Changes to a nanobody against an Apple domain-containing protein

The target is an Apple domain-containing protein from Araneoidea, a group of spiders, and the sequence used may be just one domain of it. The site spans a strand, a helix and neighbouring loops. The binder is a 120-residue nanobody, numbered sequentially rather than by an antibody scheme.

Target sequence: MILNRPFIFTDSPCHRQWSFDRIPGVQLFGYDDKPLSNIESRDVCLEKCNIEDSFVCRSARYDRLKKTCVLSRHDRRTAPEAFRKSLRQVEYLENQCVTGGKHVH

Starting nanobody: QVQLQESGGGLVQAGGSLRLSCAASGSILGIVLSGWYRQAPGKQRELVAAIPRSGRINYANSVKGRFTISRDNAANTVYLQMNSLKPEDTAVYYCNVVQRLPNGFYQSYWGQGTQVTVSS

Backbone model:
């Protein structure tokens, strides 16, 4: 059985592990950098963000009903004014594994 | 539309090897990412390996050093060489590709999956 928290480090907790903060019913408006269709689950959406190589993927939005996953180079810190309640049944997924080195890419 | 045809699954003893293939056909222009995912009973589908058209190859930590993803662009086929197989690798393995569409949206496609069973 995996421990209940995958990350316990004081520096980047996700050097080879993934950690996302999940907030249902909110989204980051206007920063849809890579909208993906036919994404089977939240976990697949998170993995697409984690492996994204053309920009630093700071957040994703997953719609389980439509099976869509939208990747963004922005999050609550970089675009706080865009972070608002959504009328859609979506999940905001914020990458906790963004490091200073990845910010320059 | 992209059609994916997987092959190479089966039953193998622990320590053995298998090679999975995923052949893409149809409207294959614009494929920017290919990969393999797996799903064991009662678990969510997880990434095994991904190979972009250009850029970094990604592997799950649990398969690094044992599995190798590669691509034959002339045959439009992606391979997963699986060595040193363990019972924990038992799962249905799914091919996935991502295609960039002319409108800037991306479409993901899944194969039907191939069973890999590793006996102890």
């Amino acid at each position: 059985m995996i421990l209940n928290r995958p990350f316990i480090f004081t520096d980047s907790p996700c050097h080879r592990q993934w950690s996302f903060d999940r907030i249902p019913g909110v989204q980051l408006f206007g920063y849809d950098d890579k909208p993906l269709s036919n994404i089977e689950s939240r976990d697949v959406c998170l993995e697409k963000c984690n492996i994204e190589d053309s920009f630093v993927c700071r957040s994703a939005r997953y719609d389980r009903l439509k099976k869509t996953c939208v990747l963004s180079r922005h999050d609550r810190r970089t675009a706080p004014e865009a972070f608002r309640k959504s009328l859609r049944q979506v999940e905001y997924l914020e990458n906790q594994c963004v490091t200073g080195g990845k910010h320059v890419h | 539309q992209v059609q994916l045809q997987e092959s190479g699954g089966g039953l193998v003893q622990a320590g053995g090897s298998l090679r999975l293939s995923c052949a893409a056909s149809g409207s294959i222009l614009g494929i920017v990412l290919s990969g393999w995912y797996r799903q064991a009973p009662g678990k969510q589908r997880e990434l095994v390996a991904a190979i972009p058209r250009s850029g970094r190859i990604n592997y799950a930590n649990s398969v690094k050093g044992r599995f190798t993803i590669s691509r034959d662009n002339a045959a439009n086929t992606v391979y997963l060489q699986m060595n040193s197989l363990k019972p924990e690798d038992t799962a249905v393995y799914y091919c996935n590709v991502v295609q960039r569409l002319p409108n800037g949206f991306y479409q993901s496609y899944w194969g039907q999956g191939t069973q890999v069973t590793v006996s102890s």

All structures and changes in binding described here come from computational prediction, with nothing measured in the lab. In the starting model, the binder's CDR3 pairs with the target strand from Lys34 to Ser37, its framework covers the helix bearing Val44, Glu47 and Lys48, and its CDR2 lies by target Ile51 and Asp53. Each trial changes the best design so far, called the template, and is compared with it.

The first trial changes arginine 56 to alanine in CDR2, where the arginine's backbone hydrogen-bonds to target Asp53. Predicted affinity after this change stands far below the template's. The model finds no reliable binding arrangement. Alanine could in principle keep a backbone bond, so the loss may reflect the missing positive charge near the aspartate.

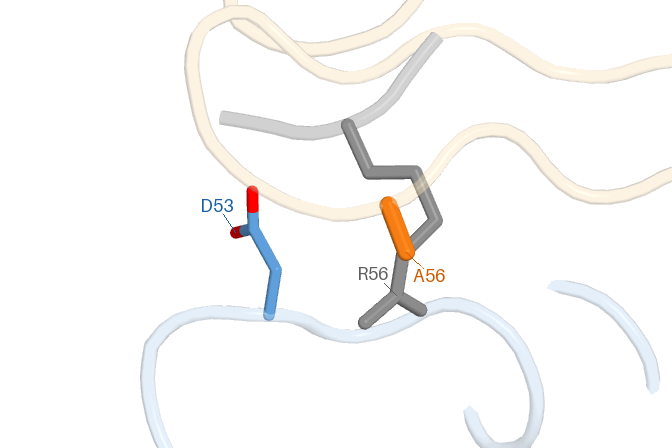
Arginine 56 to alanine beside target Asp53, with the old side chain gray, the new one orange and target residues blue. Each close-up shows one of several predicted models, with close polar atoms joined by dashes; the text counts only contacts that most of the models share.

The next trial combines arginine 56 to glycine, asparagine 58 to phenylalanine and glutamine 107 to lysine. Arg56 bonds to target Asp53, Asn58 rests against target Ile51, and Gln107 grazes target Ser37 and Asn38. The variant is likely a much poorer binder than the template. Its placement is uncertain, and although losing the arginine could be enough, the changes cannot be separated.

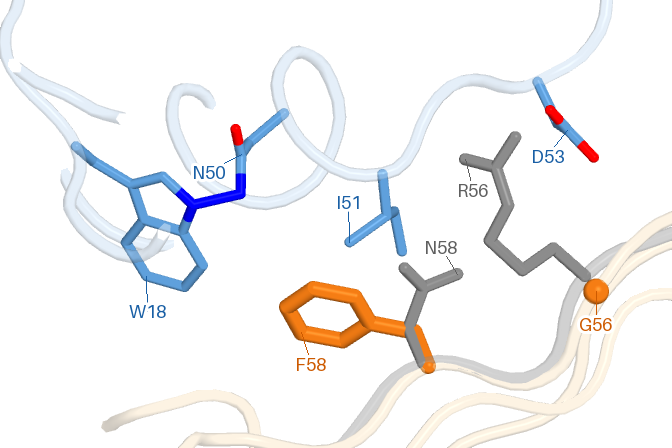
Arginine 56 to glycine and asparagine 58 to phenylalanine, overlaid on the template's pose near target Asn50, Ile51 and Asp53.

Glycine 55 to alanine, tyrosine 106 to serine and serine 108 to histidine follow together. Gly55 skims target Asp53. Tyr106 lies against target Lys34 and Leu36 and pairs backbones with Pro35 and Ser37, while Ser108 hydrogen-bonds with target Ser37 and Asn38. In the model, these changes seem to leave affinity far lower. No dependable complex emerges, perhaps because two residues of the paired strand are altered at once.

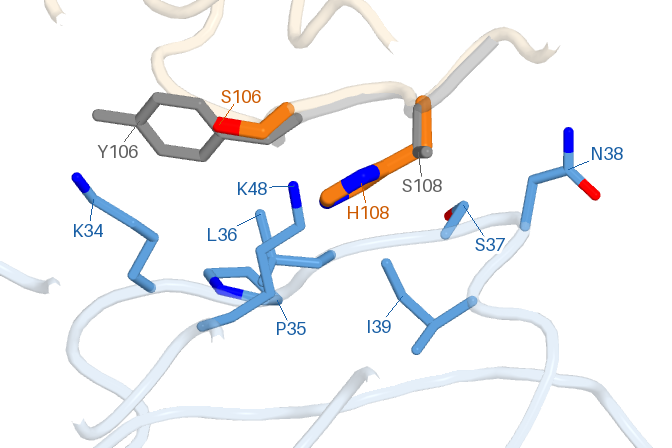
Serine 108 to histidine and tyrosine 106 to serine, overlaid on the template's pose along target Lys34 to Ile39.

Phenylalanine 105 to isoleucine alters a CDR3 residue that sits against target Pro35. Owing to this change, the modelled complex strengthens greatly, and the variant becomes the template. Ile105 keeps the proline contact, and binder Gln107 gains a hydrogen bond to target Ser37. Isoleucine branches close to the backbone and favours extended conformations, which may help CDR3 lie along the target strand.

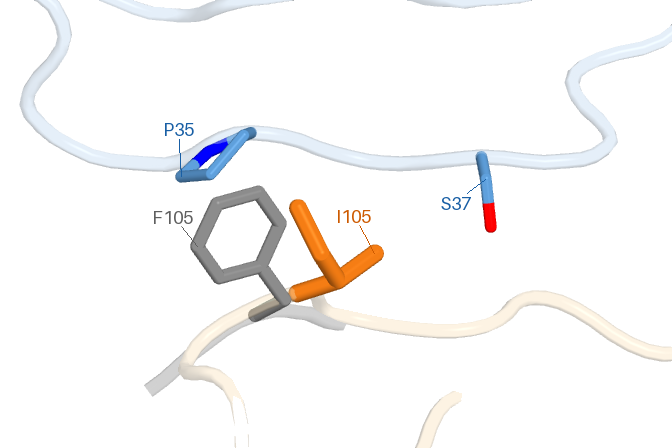
Phenylalanine 105 to isoleucine, with target Pro35 and Ser37.

Serine 54 to aspartate changes a CDR2 residue with no lasting target contact. Applied to the template, it yields a far looser predicted binder. The model cannot place the nanobody with confidence. No lost contact explains this, though an acid in the loop facing target Asp53 might be repelled.

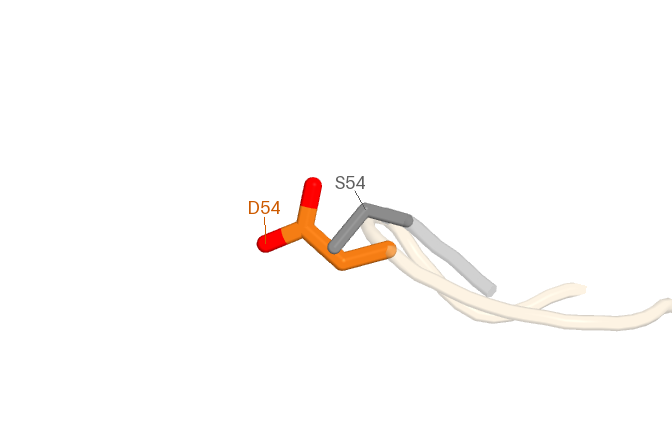
Serine 54 to aspartate, overlaid on the template's pose, with no target residue near enough to draw.

Tyrosine 106 to phenylalanine removes the hydroxyl from a ring that lies against target Lys34, Pro35 and Leu36. Under this variant, the interaction is expected to be disfavoured. Phe106 keeps the backbone pairing and the Lys34 and Leu36 contacts, but no longer presses on Pro35. Elsewhere, binder Leu47 gains a backbone bond to target Glu47, and binder Gln44 leaves target Asp43. The hydroxyl may help seat the ring, although it has no identified bond of its own.

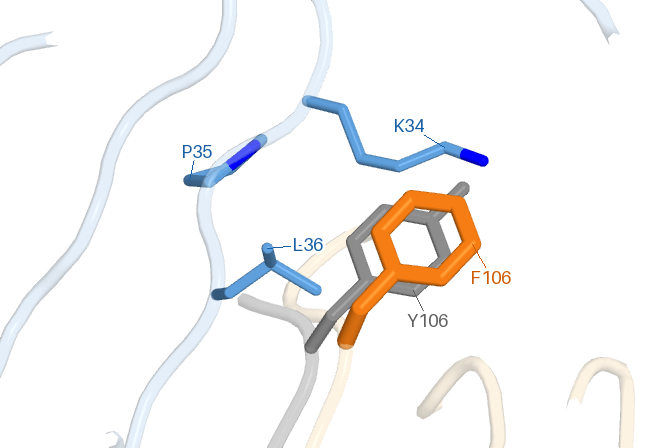
Tyrosine 106 to phenylalanine, with target Lys34, Pro35 and Leu36.

Tyrosine 59 to proline replaces a CDR2 residue that only brushes target Gln17. Computed affinity afterwards stands far below the template's. Pro59 makes no stable contact, and the interface rearranges: binder Leu33, Leu47 and Pro52 gain contacts, while Arg56 loses its bond to target Asp53 and Gln44 its contact with target Asp43. Proline lacks a backbone NH and plausibly distorts the strand that supports CDR2.

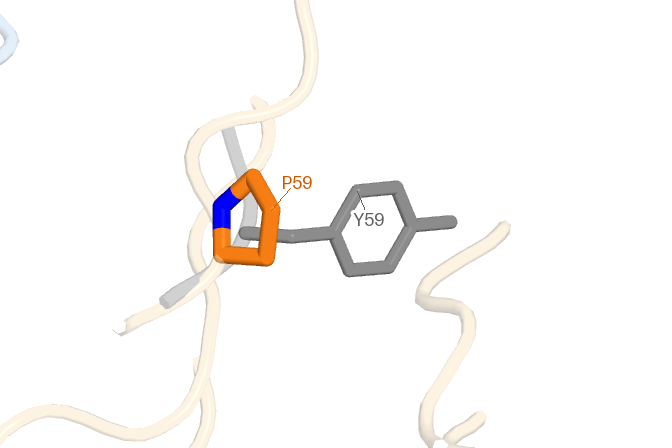
Tyrosine 59 to proline, with no target residue near enough to draw.

Arginine 56 to histidine returns to the binder residue whose backbone bonds to target Asp53. The result is likely a much poorer binder than the template. His56 hardly reaches the aspartate, and the nanobody shifts on the target. Histidine is shorter and mostly uncharged, so together with the alanine result this suggests a need for a long, positive side chain.

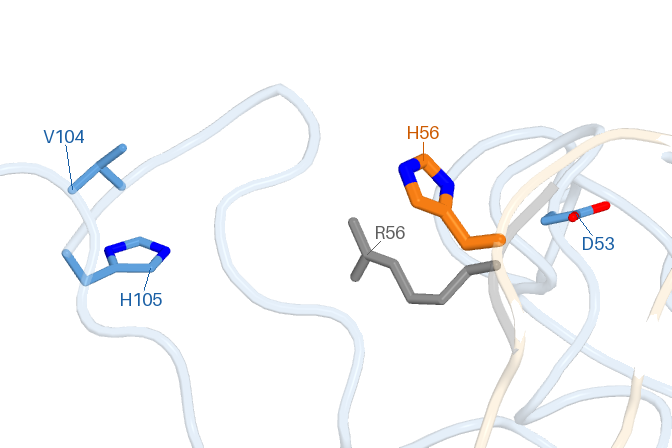
Arginine 56 to histidine, with target Asp53, Val104 and His105.

Tyrosine 106 to alanine removes the ring that covers target Lys34, Pro35 and Leu36. It would seem that this leaves predicted affinity far lower. No trustworthy arrangement is found, which suggests that the backbone pairing needs the support of the ring's packing.

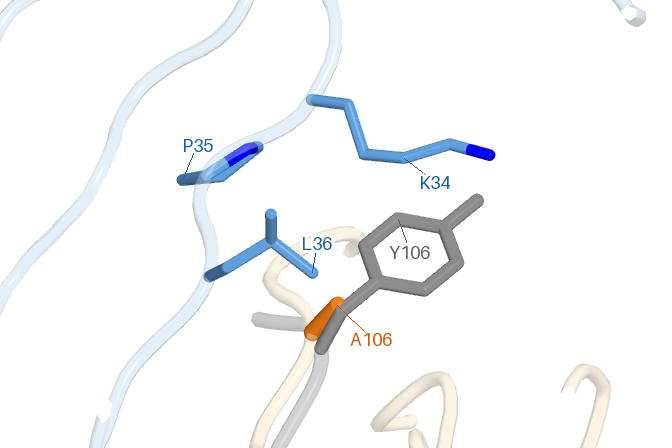
Tyrosine 106 to alanine, overlaid on the template's pose beside target Lys34, Pro35 and Leu36.

Valine 98 to aspartate changes a CDR3 residue in light contact with target Leu36 and Lys48. With this change the modelled complex strengthens, and the variant becomes the template. Asp98 lies against Leu36 and forms a salt bridge with Lys48. Binder Tyr37 gives up its hydrogen bond to that lysine, and Ile105 and Tyr106 ease off target Pro35. Pairing the lysine with an opposite charge apparently outweighs these losses.

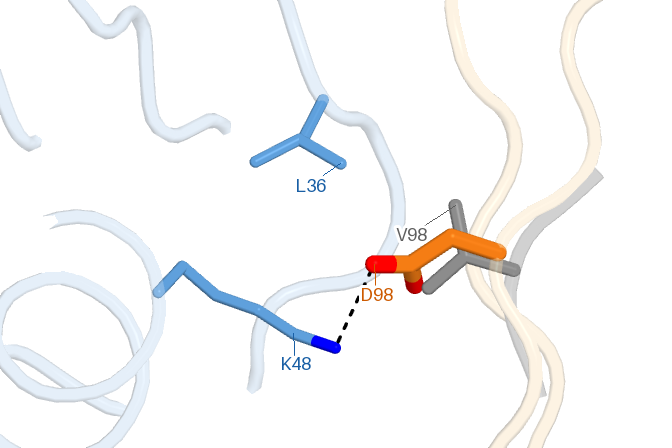
Valine 98 to aspartate, with target Leu36 and Lys48.

Proline 52 to lysine, isoleucine 105 to arginine and glutamine 107 to isoleucine come as a set. Pro52 has no consistent target contact, Ile105 now just grazes target Pro35 and Ser37, and Gln107 grazes target Ser37 and Asn38. Together they yield a tighter predicted binder, and all three carry forward in the new template. Lys52 rests on target Ile51, hydrogen-bonds to its backbone and forms a salt bridge with target Asp53. Binder Arg56 trades its backbone bond for a salt bridge to the same aspartate, and Asp98 stops packing against target Leu36. Arg105 and Ile107 make only slight contact, so the lysine is the most plausible source of the gain, but no variant tests it alone.

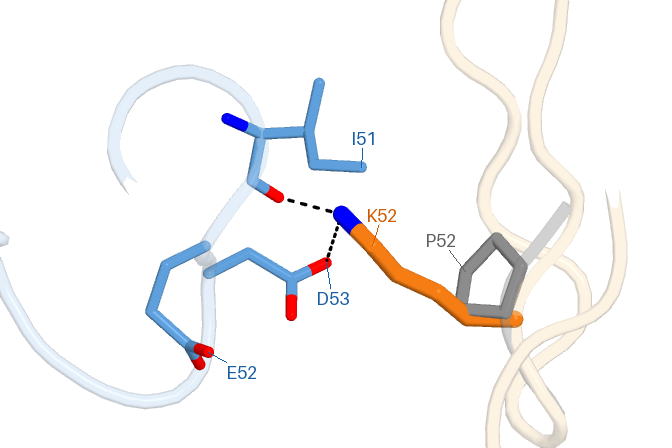
Proline 52 to lysine, with target Ile51, Glu52 and Asp53.

Another trial joins asparagine 96 to tyrosine, glycine 104 to aspartate and tyrosine 106 to tryptophan. Asn96 hydrogen-bonds to target Lys48, Gly104 skims target Pro35, and Tyr106 packs and pairs along the target strand. Under this variant, the interaction is predicted to be strongly disfavoured. The model settles on no clear complex. Crowding by larger side chains is possible, but no single change can be blamed.

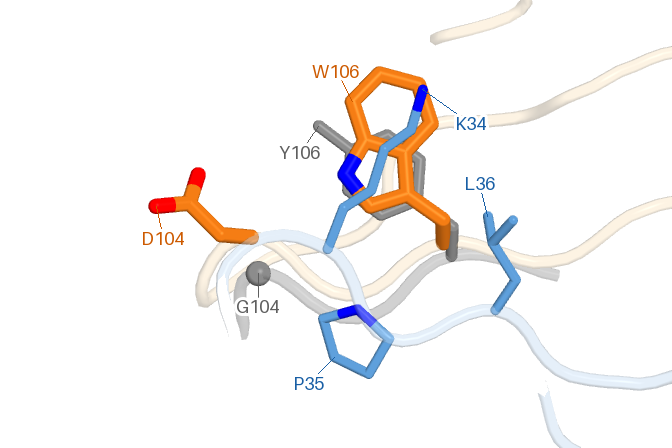
Tyrosine 106 to tryptophan and glycine 104 to aspartate, with target Lys34, Pro35 and Leu36.

Aspartate 98 to phenylalanine replaces the salt-bridge partner of target Lys48. Expected affinity then stands far below the template's. The nanobody has no reliable placement. The charge pair is gone, and since the smaller, uncharged valine allowed a complex, the ring is probably also too bulky.

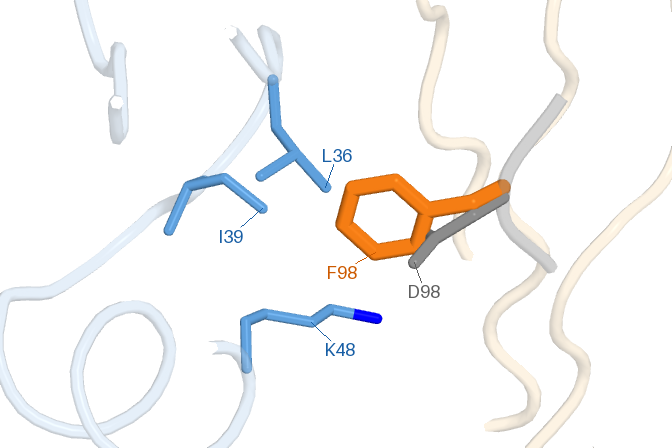
Aspartate 98 to phenylalanine, overlaid on the template's pose near target Leu36, Ile39 and Lys48.

Leucine 33 to phenylalanine, lysine 52 to asparagine and serine 108 to lysine are made together. Leu33, in CDR1, brushes target Lys48 and Ile51, Lys52 engages target Ile51 and Asp53, and Ser108 bonds with target Ser37 and Asn38. This is likely a much poorer binder than the template. No convincing arrangement is found. Losing the Lys52 charge or adding a long, positive side chain near target Lys48 could each contribute.

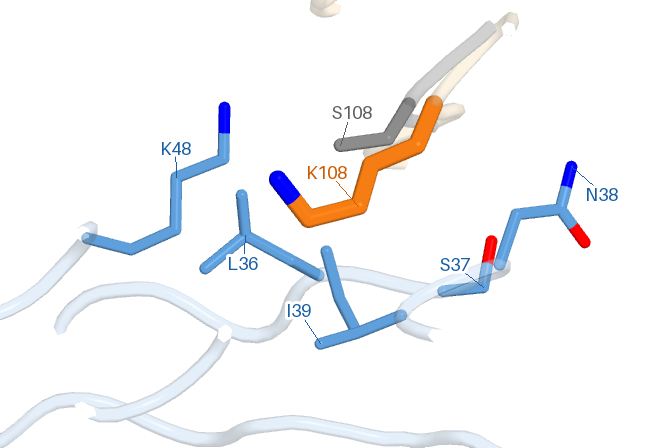
Serine 108 to lysine, overlaid on the template's pose near target Leu36 to Ile39 and Lys48.

Asparagine 58 to lysine changes the CDR2 residue resting against target Ile51. This appears to leave computed affinity about where it was, and the template stays. Lys58 keeps the same contact and finds no charged partner, so its charge seems to add little.

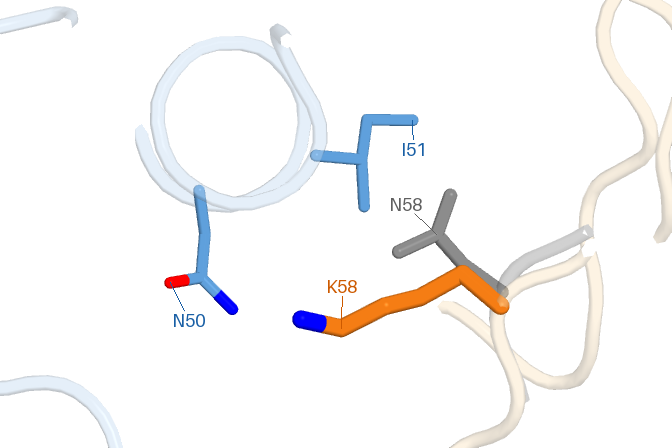
Asparagine 58 to lysine, with target Asn50 and Ile51.

Aspartate 98 to glutamate lengthens the acid paired with target Lys48. Owing to this change, the modelled complex weakens. Glu98 keeps that salt bridge, adds one to target Lys34 and lies against Leu36, so the contacts do not explain the decline. The longer, more flexible side chain may simply fit less well.

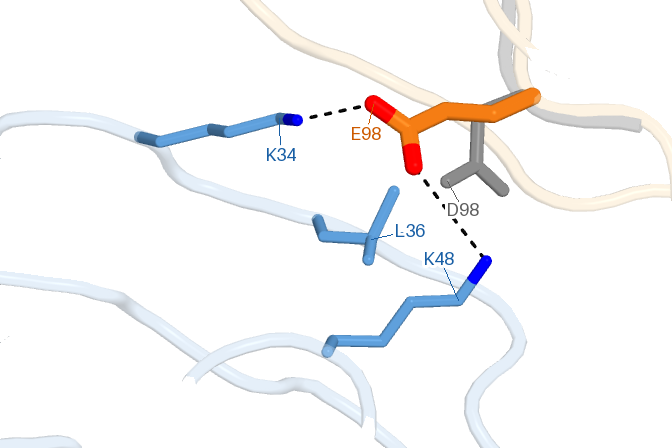
Aspartate 98 to glutamate, with target Lys34, Leu36 and Lys48.

Isoleucine 28 to threonine alters a CDR1 residue with no persistent target contact. It yields a predicted binder roughly equivalent to the template and is not kept. Thr28 also stays clear of the target, which probably explains the tolerance.

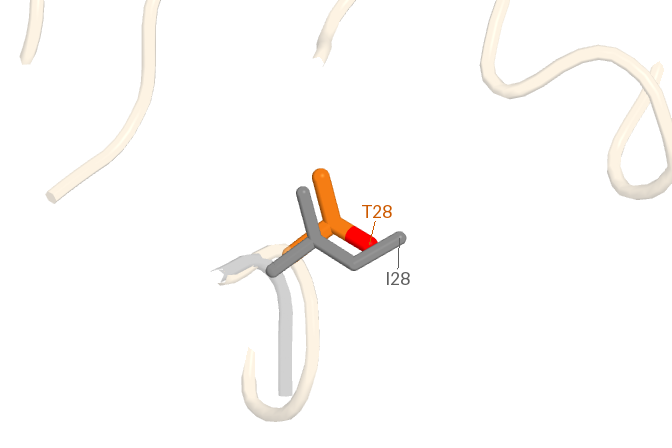
Isoleucine 28 to threonine, with no target residue near enough to draw.

The best design overall differs from the start by Lys52, Asp98, Arg105 and Ile107. Its interface is modelled with confidence, and it is predicted to bind far better than the starting nanobody.

Final nanobody: QVQLQESGGGLVQAGGSLRLSCAASGSILGIVLSGWYRQAPGKQRELVAAIKRSGRINYANSVKGRFTISRDNAANTVYLQMNSLKPEDTAVYYCNVDQRLPNGRYISYWGQGTQVTVSS

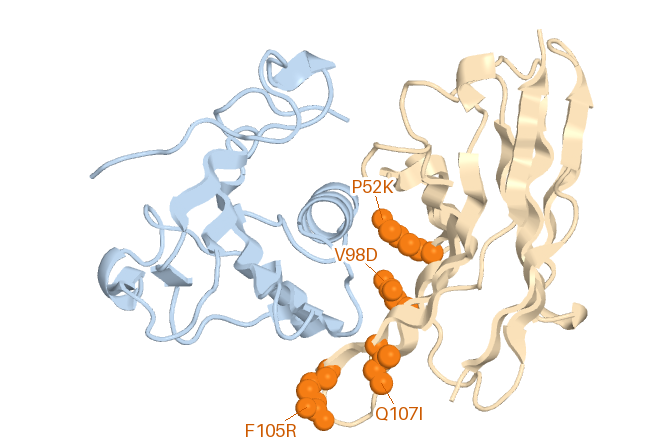
The whole final complex, with the target pale blue, the binder pale orange and side chains that differ from the start as orange spheres.

Against this target, the predictions favour a CDR3 paired with the target strand, with matched charges nearby. Binder position 106 does best as tyrosine, covering target Lys34 and Leu36, while Ser108 continues the pairing and bonds to target Asn38. At binder position 105, isoleucine is preferred to phenylalanine, and arginine is accommodated alongside other changes. Target Lys48 is best met by a short acid, Asp98, beside binder Asn96. Target Asp53 suits long, positive side chains: Arg56 and, on less direct evidence, Lys52. Binder Tyr37, Leu47 and Trp110 cover the target helix in the final model, though no trial changes them.

The predictions argue against shortening binder Arg56, removing the ring or hydroxyl of Tyr106, placing glutamate or phenylalanine at 98, and putting aspartate at 54 or proline at 59. Threonine at 28 and lysine at 58 are tolerated without predicted benefit.